Let's begin with an arginine. It sits on a strand of our target, a DUF3168 domain-containing protein from Lysinibacillus halotolerans, and our starting antibody Fv meets it through backbone hydrogen bonds, side-chain packing and a salt bridge. Every structure and every effect on binding here is computed, a judgment drawn from predicted models of the interface rather than from measurement.

Here is the target, possibly one domain of the full protein: MNDKTKAYMMKVKKELVEALEKTFPNLPIYEDEVPDDETQKYDHNPYHLLVYSMGDFTKGENTSNSLTQSITIIYYSENRDDFDETIIDILGVAVNVKSITFSDCTKARARHADTNRFVDIANIELNRVVKLEYQI

And here is the starting antibody: VH: EVQLQQFGAELVKPGASVKISCKASGYNFTSSNIDWVKQSHGKSLEWIGDIDPRSGSTVYNQKFKGKATLTVDKSSSTAYMELRSLTSEDTAIYYCARGFLGLLLHWGQGTSVTVSS VL: DIVMTQSPSSLSVSAGEKVTMSCKSSQSVYSKRYPLLTFAWYQQKPGQPPKLLISGGSWLLSGVPDRFTGSGSGTDFTLTISSVQAEDLAVYYCQNYYNNRYTFGAGTKLELK

Folding the sequences together gives this model.
Amino acid sequence: MNDKTKAYMMKVKKELVEALEKTFPNLPIYEDEVPDDETQKYDHNPYHLLVYSMGDFTKGENTSNSLTQSITIIYYSENRDDFDETIIDILGVAVNVKSITFSDCTKARARHADTNRFVDIANIELNRVVKLEYQI
Amino acid sequence: EVQLQQFGAELVKPGASVKISCKASGYNFTSSNIDWVKQSHGKSLEWIGDIDPRSGSTVYNQKFKGKATLTVDKSSSTAYMELRSLTSEDTAIYYCARGFLGLLLHWGQGTSVTVSS
Amino acid sequence: DIVMTQSPSSLSVSAGEKVTMSCKSSQSVYSKRYPLLTFAWYQQKPGQPPKLLISGGSWLLSGVPDRFTGSGSGTDFTLTISSVQAEDLAVYYCQNYYNNRYTFGAGTKLELK
């Protein structure tokens, strides 16, 4: 049931992740969360990682047979001077995947006073179209 | 500059409803949830719920289900909260805030709701 | 349901003194999902909305003075002000974000003598 829709959903997600991995071969990329055994390495190493999540569904615009699904990418960067440039590269990779579009990017910066560490954080919101095999 | 504009005060009678507004500016309104927080005089902050302005999807604190209804108007970049069946326990300042990944980055100035007979 | 317990409920100190206040969560507040983002401290000055000071337990937001220090992990967190100034008079709230829900502590009120 819904095999074409499910296959396409998996294909688009795979394309996105593989394109990010190919473009950023030394950037750790995690789905949904950073595993426990990975989080402790950032105590002694600068933050440079990407976390992505497949988000909520909404009804597709001007259609009865599609959904829009949100995609969240959170990019962390410490001690680098290429934060904006890397965001642009992430966006370029993501929107090159068919059916993925950009929504917004929100930035924050935090510091740790005791260690004098600064981390830049970007929340990149994307959308994708999911074509249904039925009307809604 | 990010701003969440709320207006001052509402005086209402028990049993009535009130609808308060939160007008956002300085960012893409649909990019962040709008969260609502209650603060009774001299008391702690209570999260009421949030709304995703893109979809209209809501999440409520169980304590406020049936009490609060969250809506948005994307065309005016305005979020609304309606409080129904007001009692003296609803007398409080109500804040809207811009959510960012489990943080409330920007807050409105609050709307004071006073319920008195 | 997460319970956030702050102590003490109030502090009265002289300007220049160091203060420490604590917050305990009934469940671990460290989120693998959002490093740096889940545990927060807010400052609320009289007549003003809360202002975000610290995220991830120890990471200061832009514009927050260096005299503020957050520490702790898991369930136990502290906020320290190394040398209190008059502008620090406020109520301080901790906040956890878990399972798409925000939970606040009852607050610690800081007053000057």

Numbering runs sequentially along each chain, without a standard antibody scheme. Our arginine is the target's Arg111, held by light-chain Leu60, Val64 and Asp66. The light chain also covers the target's hydrophobic Tyr47, Tyr76, Val119 and Ile121, while the heavy chain lies across Ile74, Asn123, Thr106 and Asp104. Each round makes one replacement in the best design so far and is compared with it.

We start with heavy-chain S31F, in CDR-H1, and predicted affinity is lower. Ser31 packs against the target's Asp104 and hydrogen bonds to it. With phenylalanine, the model cannot place the antibody reliably, so we have no new contacts to read. A large nonpolar ring is probably a poor neighbor for that carboxylate. Serine stays.

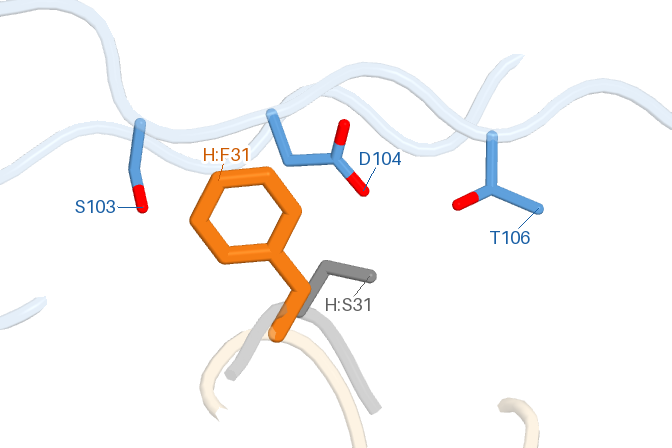
Heavy-chain S31F near the target's Ser103, Asp104 and Thr106, with the old side chain gray, the new one orange and target residues blue. Dashes in these pictures mark polar contacts in a single prediction; the text goes by what most predictions agree on, which may be fewer bonds.

Next is heavy-chain R98Q, at the base of CDR-H3, which is predicted to be neutral. Arg98 hydrogen bonds to the target's Thr106, whereas the shorter, uncharged glutamine only grazes it. That bond apparently contributes little in this design. With nothing gained, we keep arginine.

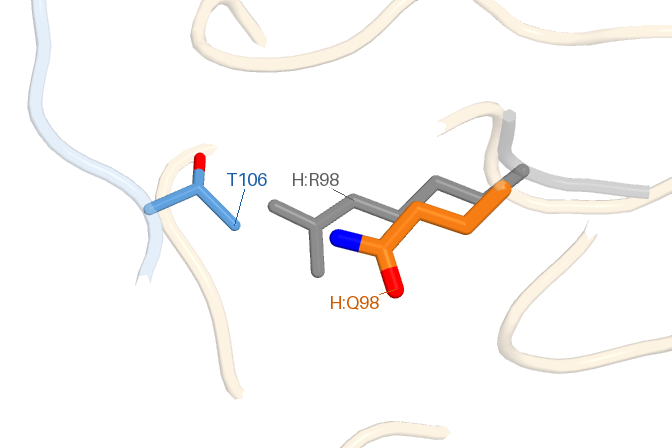
Heavy-chain R98Q beside the target's Thr106.

Light-chain L61I, in CDR-L2, is predicted to destabilize the complex. Leu61 only brushes the target's Arg109 and Arg111, yet the isoleucine variant has no dependable binding pose. Such faint contacts don't explain the result. Perhaps branching closer to the backbone disturbs the loop that runs along the target's strand. Leucine remains.

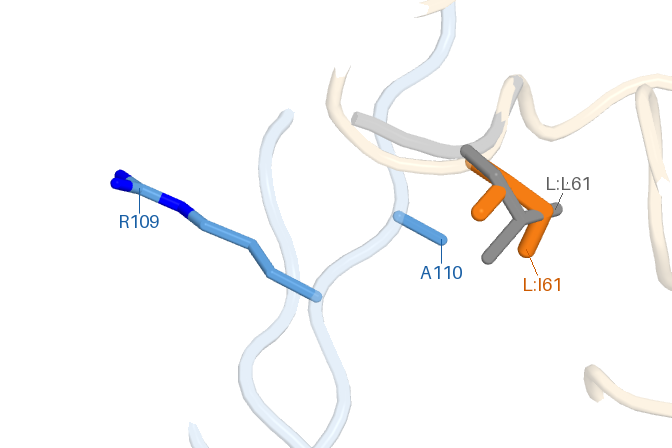
Light-chain L61I with the target's Arg109 and Ala110.

Now the same exchange in CDR-H3, heavy-chain L101I. Predicted affinity is higher. Leucine packs against the target's Ile74 and Asn123, while isoleucine keeps only the hydrophobic partner, Ile74. Elsewhere, heavy-chain Arg98 gains a salt bridge to the target's Asp104, and light-chain Ser62 gains a backbone hydrogen bond with the target's Arg109, although light-chain Leu60 loses its packing on the target's Ala113. The benefit may therefore come from how the whole antibody settles. We carry Ile101 forward.

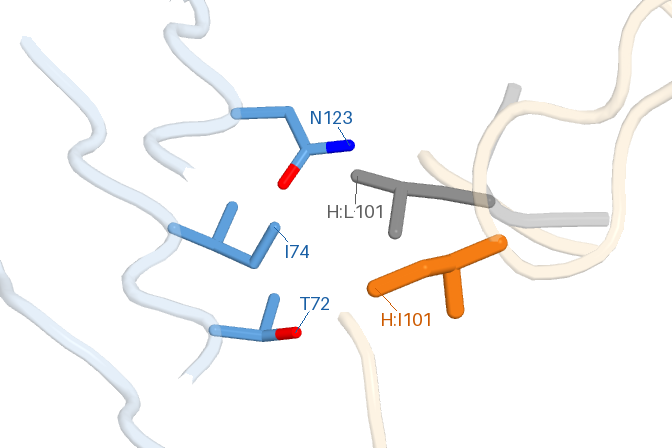
Heavy-chain L101I among the target's Thr72, Ile74 and Asn123.

With light-chain L37P, in CDR-L1, the modelled interaction gets much weaker. Leu37 makes only glancing contact with the target's Ile74, Tyr76 and Ile121, and with proline the docking becomes uncertain. Proline restricts the backbone and removes its amide hydrogen, so it may distort a loop whose neighboring residues press on the target. We leave it behind.

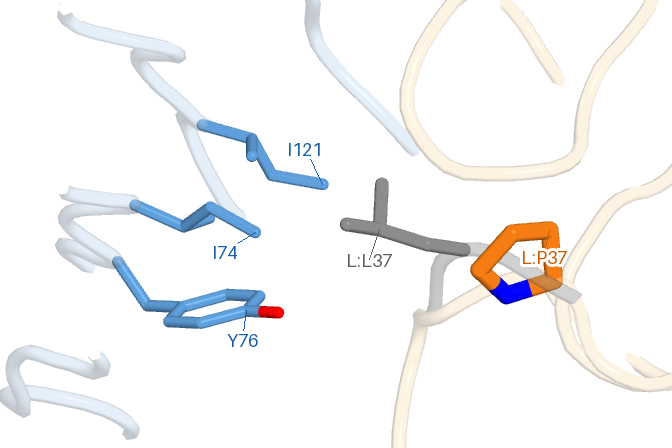
Light-chain L37P near the target's Ile74, Tyr76 and Ile121.

Light-chain W59F, in CDR-L2, is predicted to be harmless. Tryptophan lies against the target's Tyr47, Ala110, Arg111, His112, Arg117 and Val119, and phenylalanine reaches all the same residues. Heavy-chain Phe100 also picks up the target's Lys107. The smaller aromatic ring seems sufficient here, but it offers no advantage, so tryptophan stays.

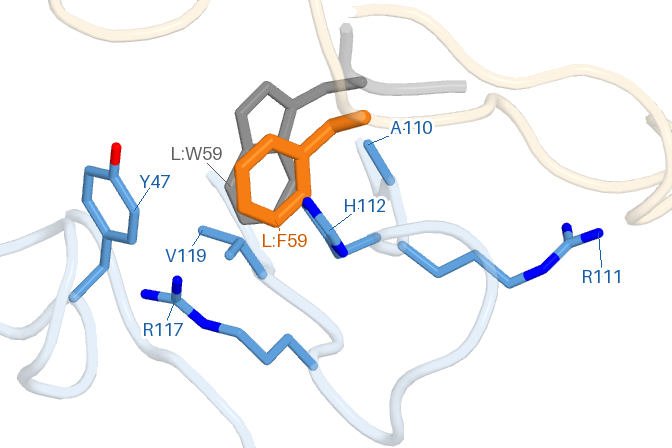
Light-chain W59F amid the target's Tyr47, Ala110, Arg111, His112, Arg117 and Val119.

Back in CDR-L1, light-chain L36V is predicted to be deleterious. Leucine rests on the target's Tyr47, Tyr76, Val119 and Ile121, and the shorter valine no longer reaches Val119. Heavy-chain Ile101 gains packing on the target's Asn123, but the recently acquired salt bridge and backbone bond both disappear, as does a bond from heavy-chain Asn28 to the backbone of the target's Ser103. Underfilling this patch plausibly loosens the fit farther away. We keep leucine.

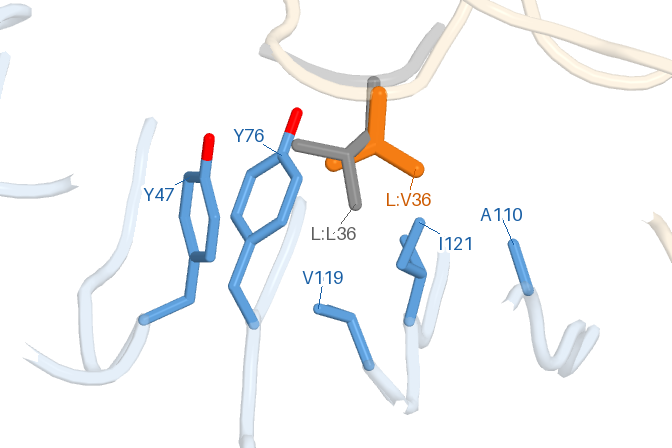
Light-chain L36V with the target's Tyr47, Tyr76, Ala110, Val119 and Ile121.

One position earlier, light-chain P35R gives far lower predicted affinity. Pro35 packs on the target's Val34 and Tyr76, and its backbone hydrogen bonds to that tyrosine. The arginine variant finds no convincing placement. A compact ring that stiffens the loop likely suits this nonpolar spot better than a long, flexible, charged chain. Proline is retained.

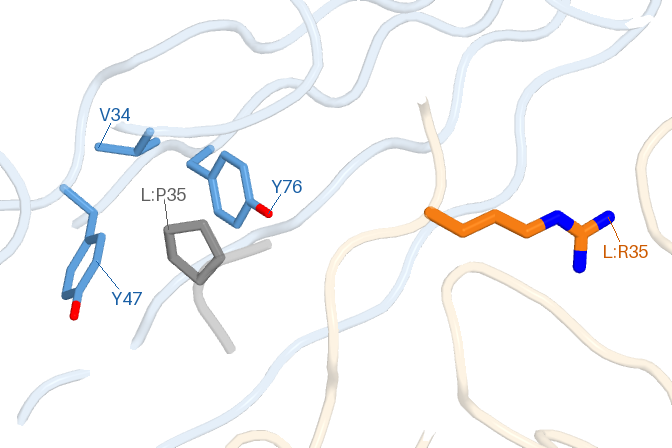
Light-chain P35R, laid onto the earlier design's pose, near the target's Val34, Tyr47 and Tyr76.

The following round tries light-chain L36K, which is predicted to destabilize the complex severely. Leucine's contacts with the target's Tyr47, Tyr76, Val119 and Ile121 give way to an arrangement too uncertain to interpret. Lysine has the length that valine lacks, but it would bring a charge into hydrophobic surroundings. Together, these variants suggest that the position needs both reach and nonpolar character. Leu36 stays.

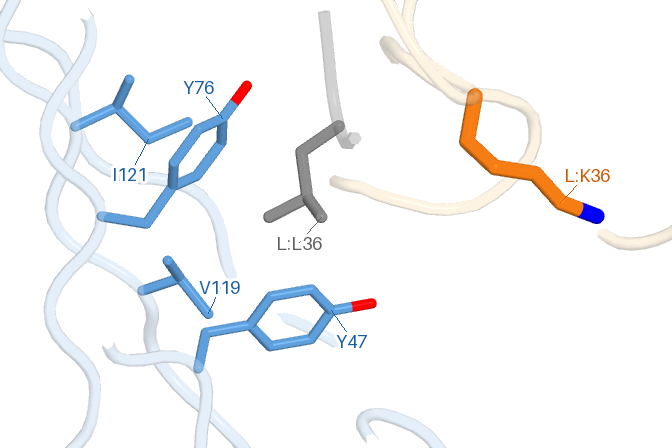
Light-chain L36K, overlaid on the earlier design's pose, among the target's Tyr47, Tyr76, Val119 and Ile121.

For light-chain L60T, in CDR-L2, the modelled interaction gets much stronger. Threonine, like leucine, packs against the target's Arg111 and pairs with it backbone to backbone. The gains appear elsewhere. Light-chain Ser62 now packs on the target's Arg109, the backbone of light-chain Pro65 bonds to Arg111, and that of heavy-chain Asn28 bonds to the target's Asp104. Threonine favors extended backbones and is smaller and more polar than leucine, so it may help this loop lie along the arginine-bearing strand. Thr60 joins Ile101 in the best design so far.

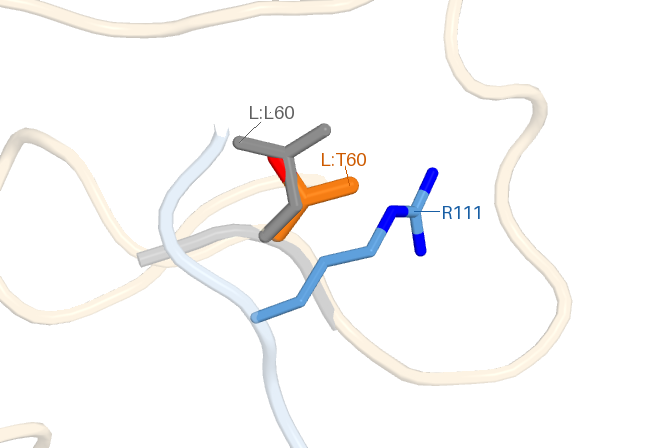
Light-chain L60T beside the target's Arg111.

Heavy-chain F100Y adds a hydroxyl in CDR-H3, and this is predicted to be harmful. Both rings pack on the target's Thr106 and Asn123, so the contacts don't account for the difference. One possibility is that the hydroxyl gives up water without finding a partner. We stay with phenylalanine.

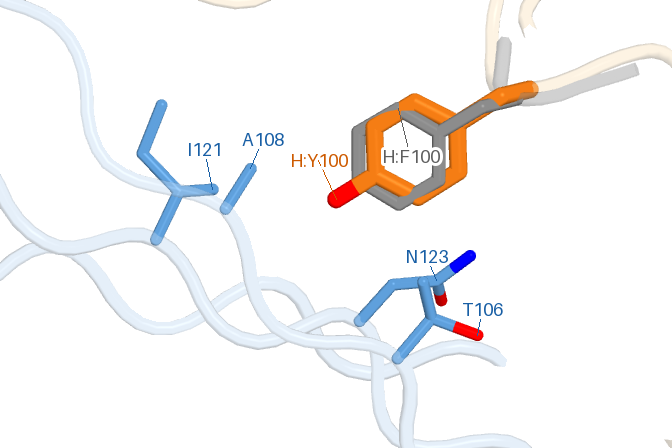
Heavy-chain F100Y with the target's Thr106, Ala108, Ile121 and Asn123.

We return to CDR-H1 for heavy-chain S31L, and predicted affinity is sharply lower. Serine at this stage hydrogen bonds to the target's Asp104 and packs against both it and Glu125. Leucine, like phenylalanine earlier, leaves the binding geometry unresolved. Both results suggest that hydrophobic bulk fits badly beside these acids, and serine remains.

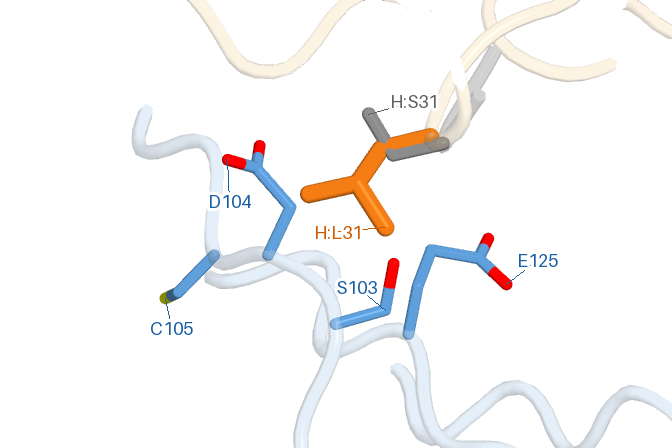
Heavy-chain S31L, placed on the earlier design's pose, near the target's Ser103, Asp104, Cys105 and Glu125.

Light-chain Y34Q, in CDR-L1, leaves predicted affinity essentially unchanged. Tyrosine here skims the target's Asp32 and Glu33, and glutamine skims Asp32 and Tyr76. Heavy-chain Arg54 gains a hydrogen bond to the target's Ser70, with no evident payoff. Trading one light touch for another seems to matter little, and we keep tyrosine.

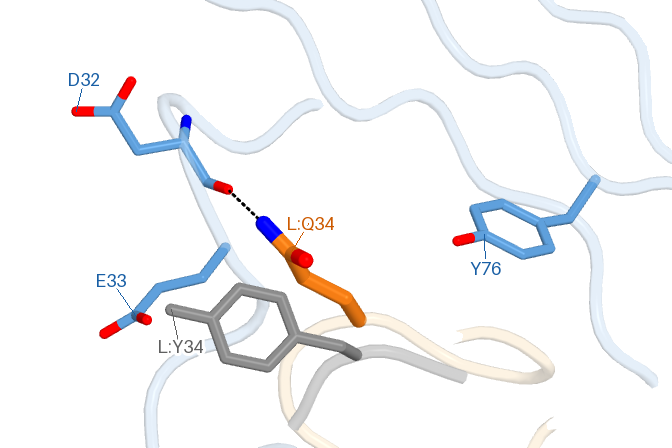
Light-chain Y34Q near the target's Asp32, Glu33 and Tyr76.

Heavy-chain L103P, in CDR-H3, is predicted to be beneficial. Neither residue makes lasting contact with the target, so the effect is presumably indirect, with proline perhaps holding the loop in a useful shape. Heavy-chain Phe100 gains packing on the target's Lys107, and light-chain Lys32 packs on the target's Asp36 and forms a salt bridge with it. Heavy-chain Ser31 loses its hydrogen bond to the target's Asp104, which hints that serine's small size matters more than that bond. Pro103 is carried forward.

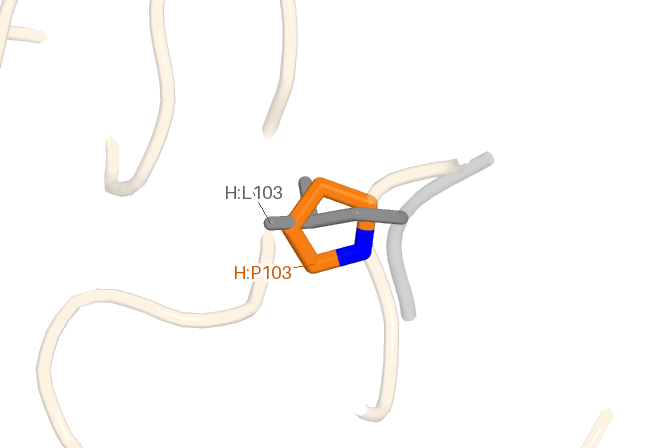
Heavy-chain L103P, with no target residue close enough to be drawn.

Then comes heavy-chain Y27R, in CDR-H1, where the modelled interaction gets far weaker. Tyrosine hardly reaches the target's Asp104, while arginine forms a salt bridge with it and packs on Thr106. Heavy-chain Ser31 even recovers its hydrogen bond to that aspartate. But heavy-chain Arg98 loses its own salt bridge to it, heavy-chain Asn28 loses its backbone bond to it, and heavy-chain Arg54 loses a hydrogen bond to the target's Asn127. The new arginine seems to compete for a partner already engaged, and removing tyrosine may also unsettle the loop. We keep Tyr27.

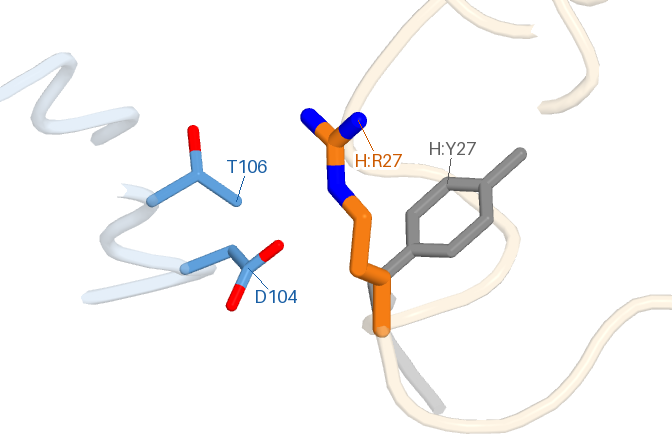
Heavy-chain Y27R beside the target's Asp104 and Thr106.

That leaves the best design overall, which carries heavy-chain L101I and L103P together with light-chain L60T. Its predicted affinity is far higher than that of the start, and its interface is modelled with confidence.

Here is its sequence: VH: EVQLQQFGAELVKPGASVKISCKASGYNFTSSNIDWVKQSHGKSLEWIGDIDPRSGSTVYNQKFKGKATLTVDKSSSTAYMELRSLTSEDTAIYYCARGFIGPLLHWGQGTSVTVSS VL: DIVMTQSPSSLSVSAGEKVTMSCKSSQSVYSKRYPLLTFAWYQQKPGQPPKLLISGGSWTLSGVPDRFTGSGSGTDFTLTISSVQAEDLAVYYCQNYYNNRYTFGAGTKLELK

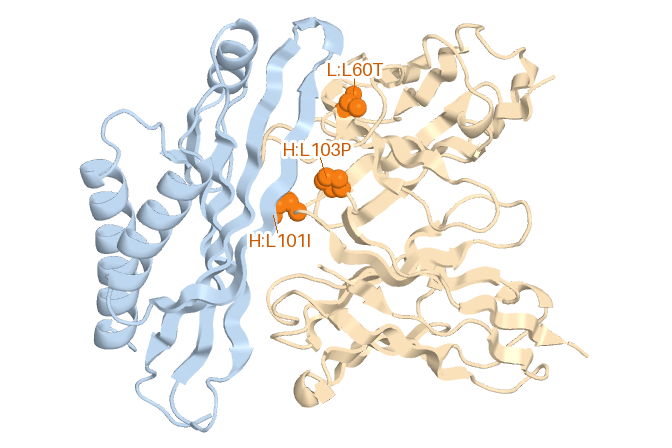
The whole final complex, with the target pale blue, the antibody pale orange and the side chains that differ from the start shown as orange spheres.

So what does this target want? Along its Arg109 and Arg111, the predictions favor backbone pairing through light-chain Thr60 and Ser62, with Leu61 preserved between them and light-chain Asp66 supplying a countercharge. Light-chain position 59 takes an aromatic ring, either tryptophan or phenylalanine. Over the target's hydrophobic patch, the predictions favor light-chain Pro35, Leu36 and Leu37. Avoid a positive charge at 35 or 36, a shorter side chain at 36 and proline at 37. Light-chain position 34 is more forgiving.

For the heavy chain, the predictions favor phenylalanine over tyrosine at 100, isoleucine at 101 against the target's Ile74, and proline at 103, away from the contact surface. Around the target's Asp104, they favor keeping the arrangement of heavy-chain Asn28, a small Ser31 and Arg98, without hydrophobic bulk at 31 or another arginine at 27. Above all, judge a replacement by the whole modelled interface, because its gains and losses often appear at other residues.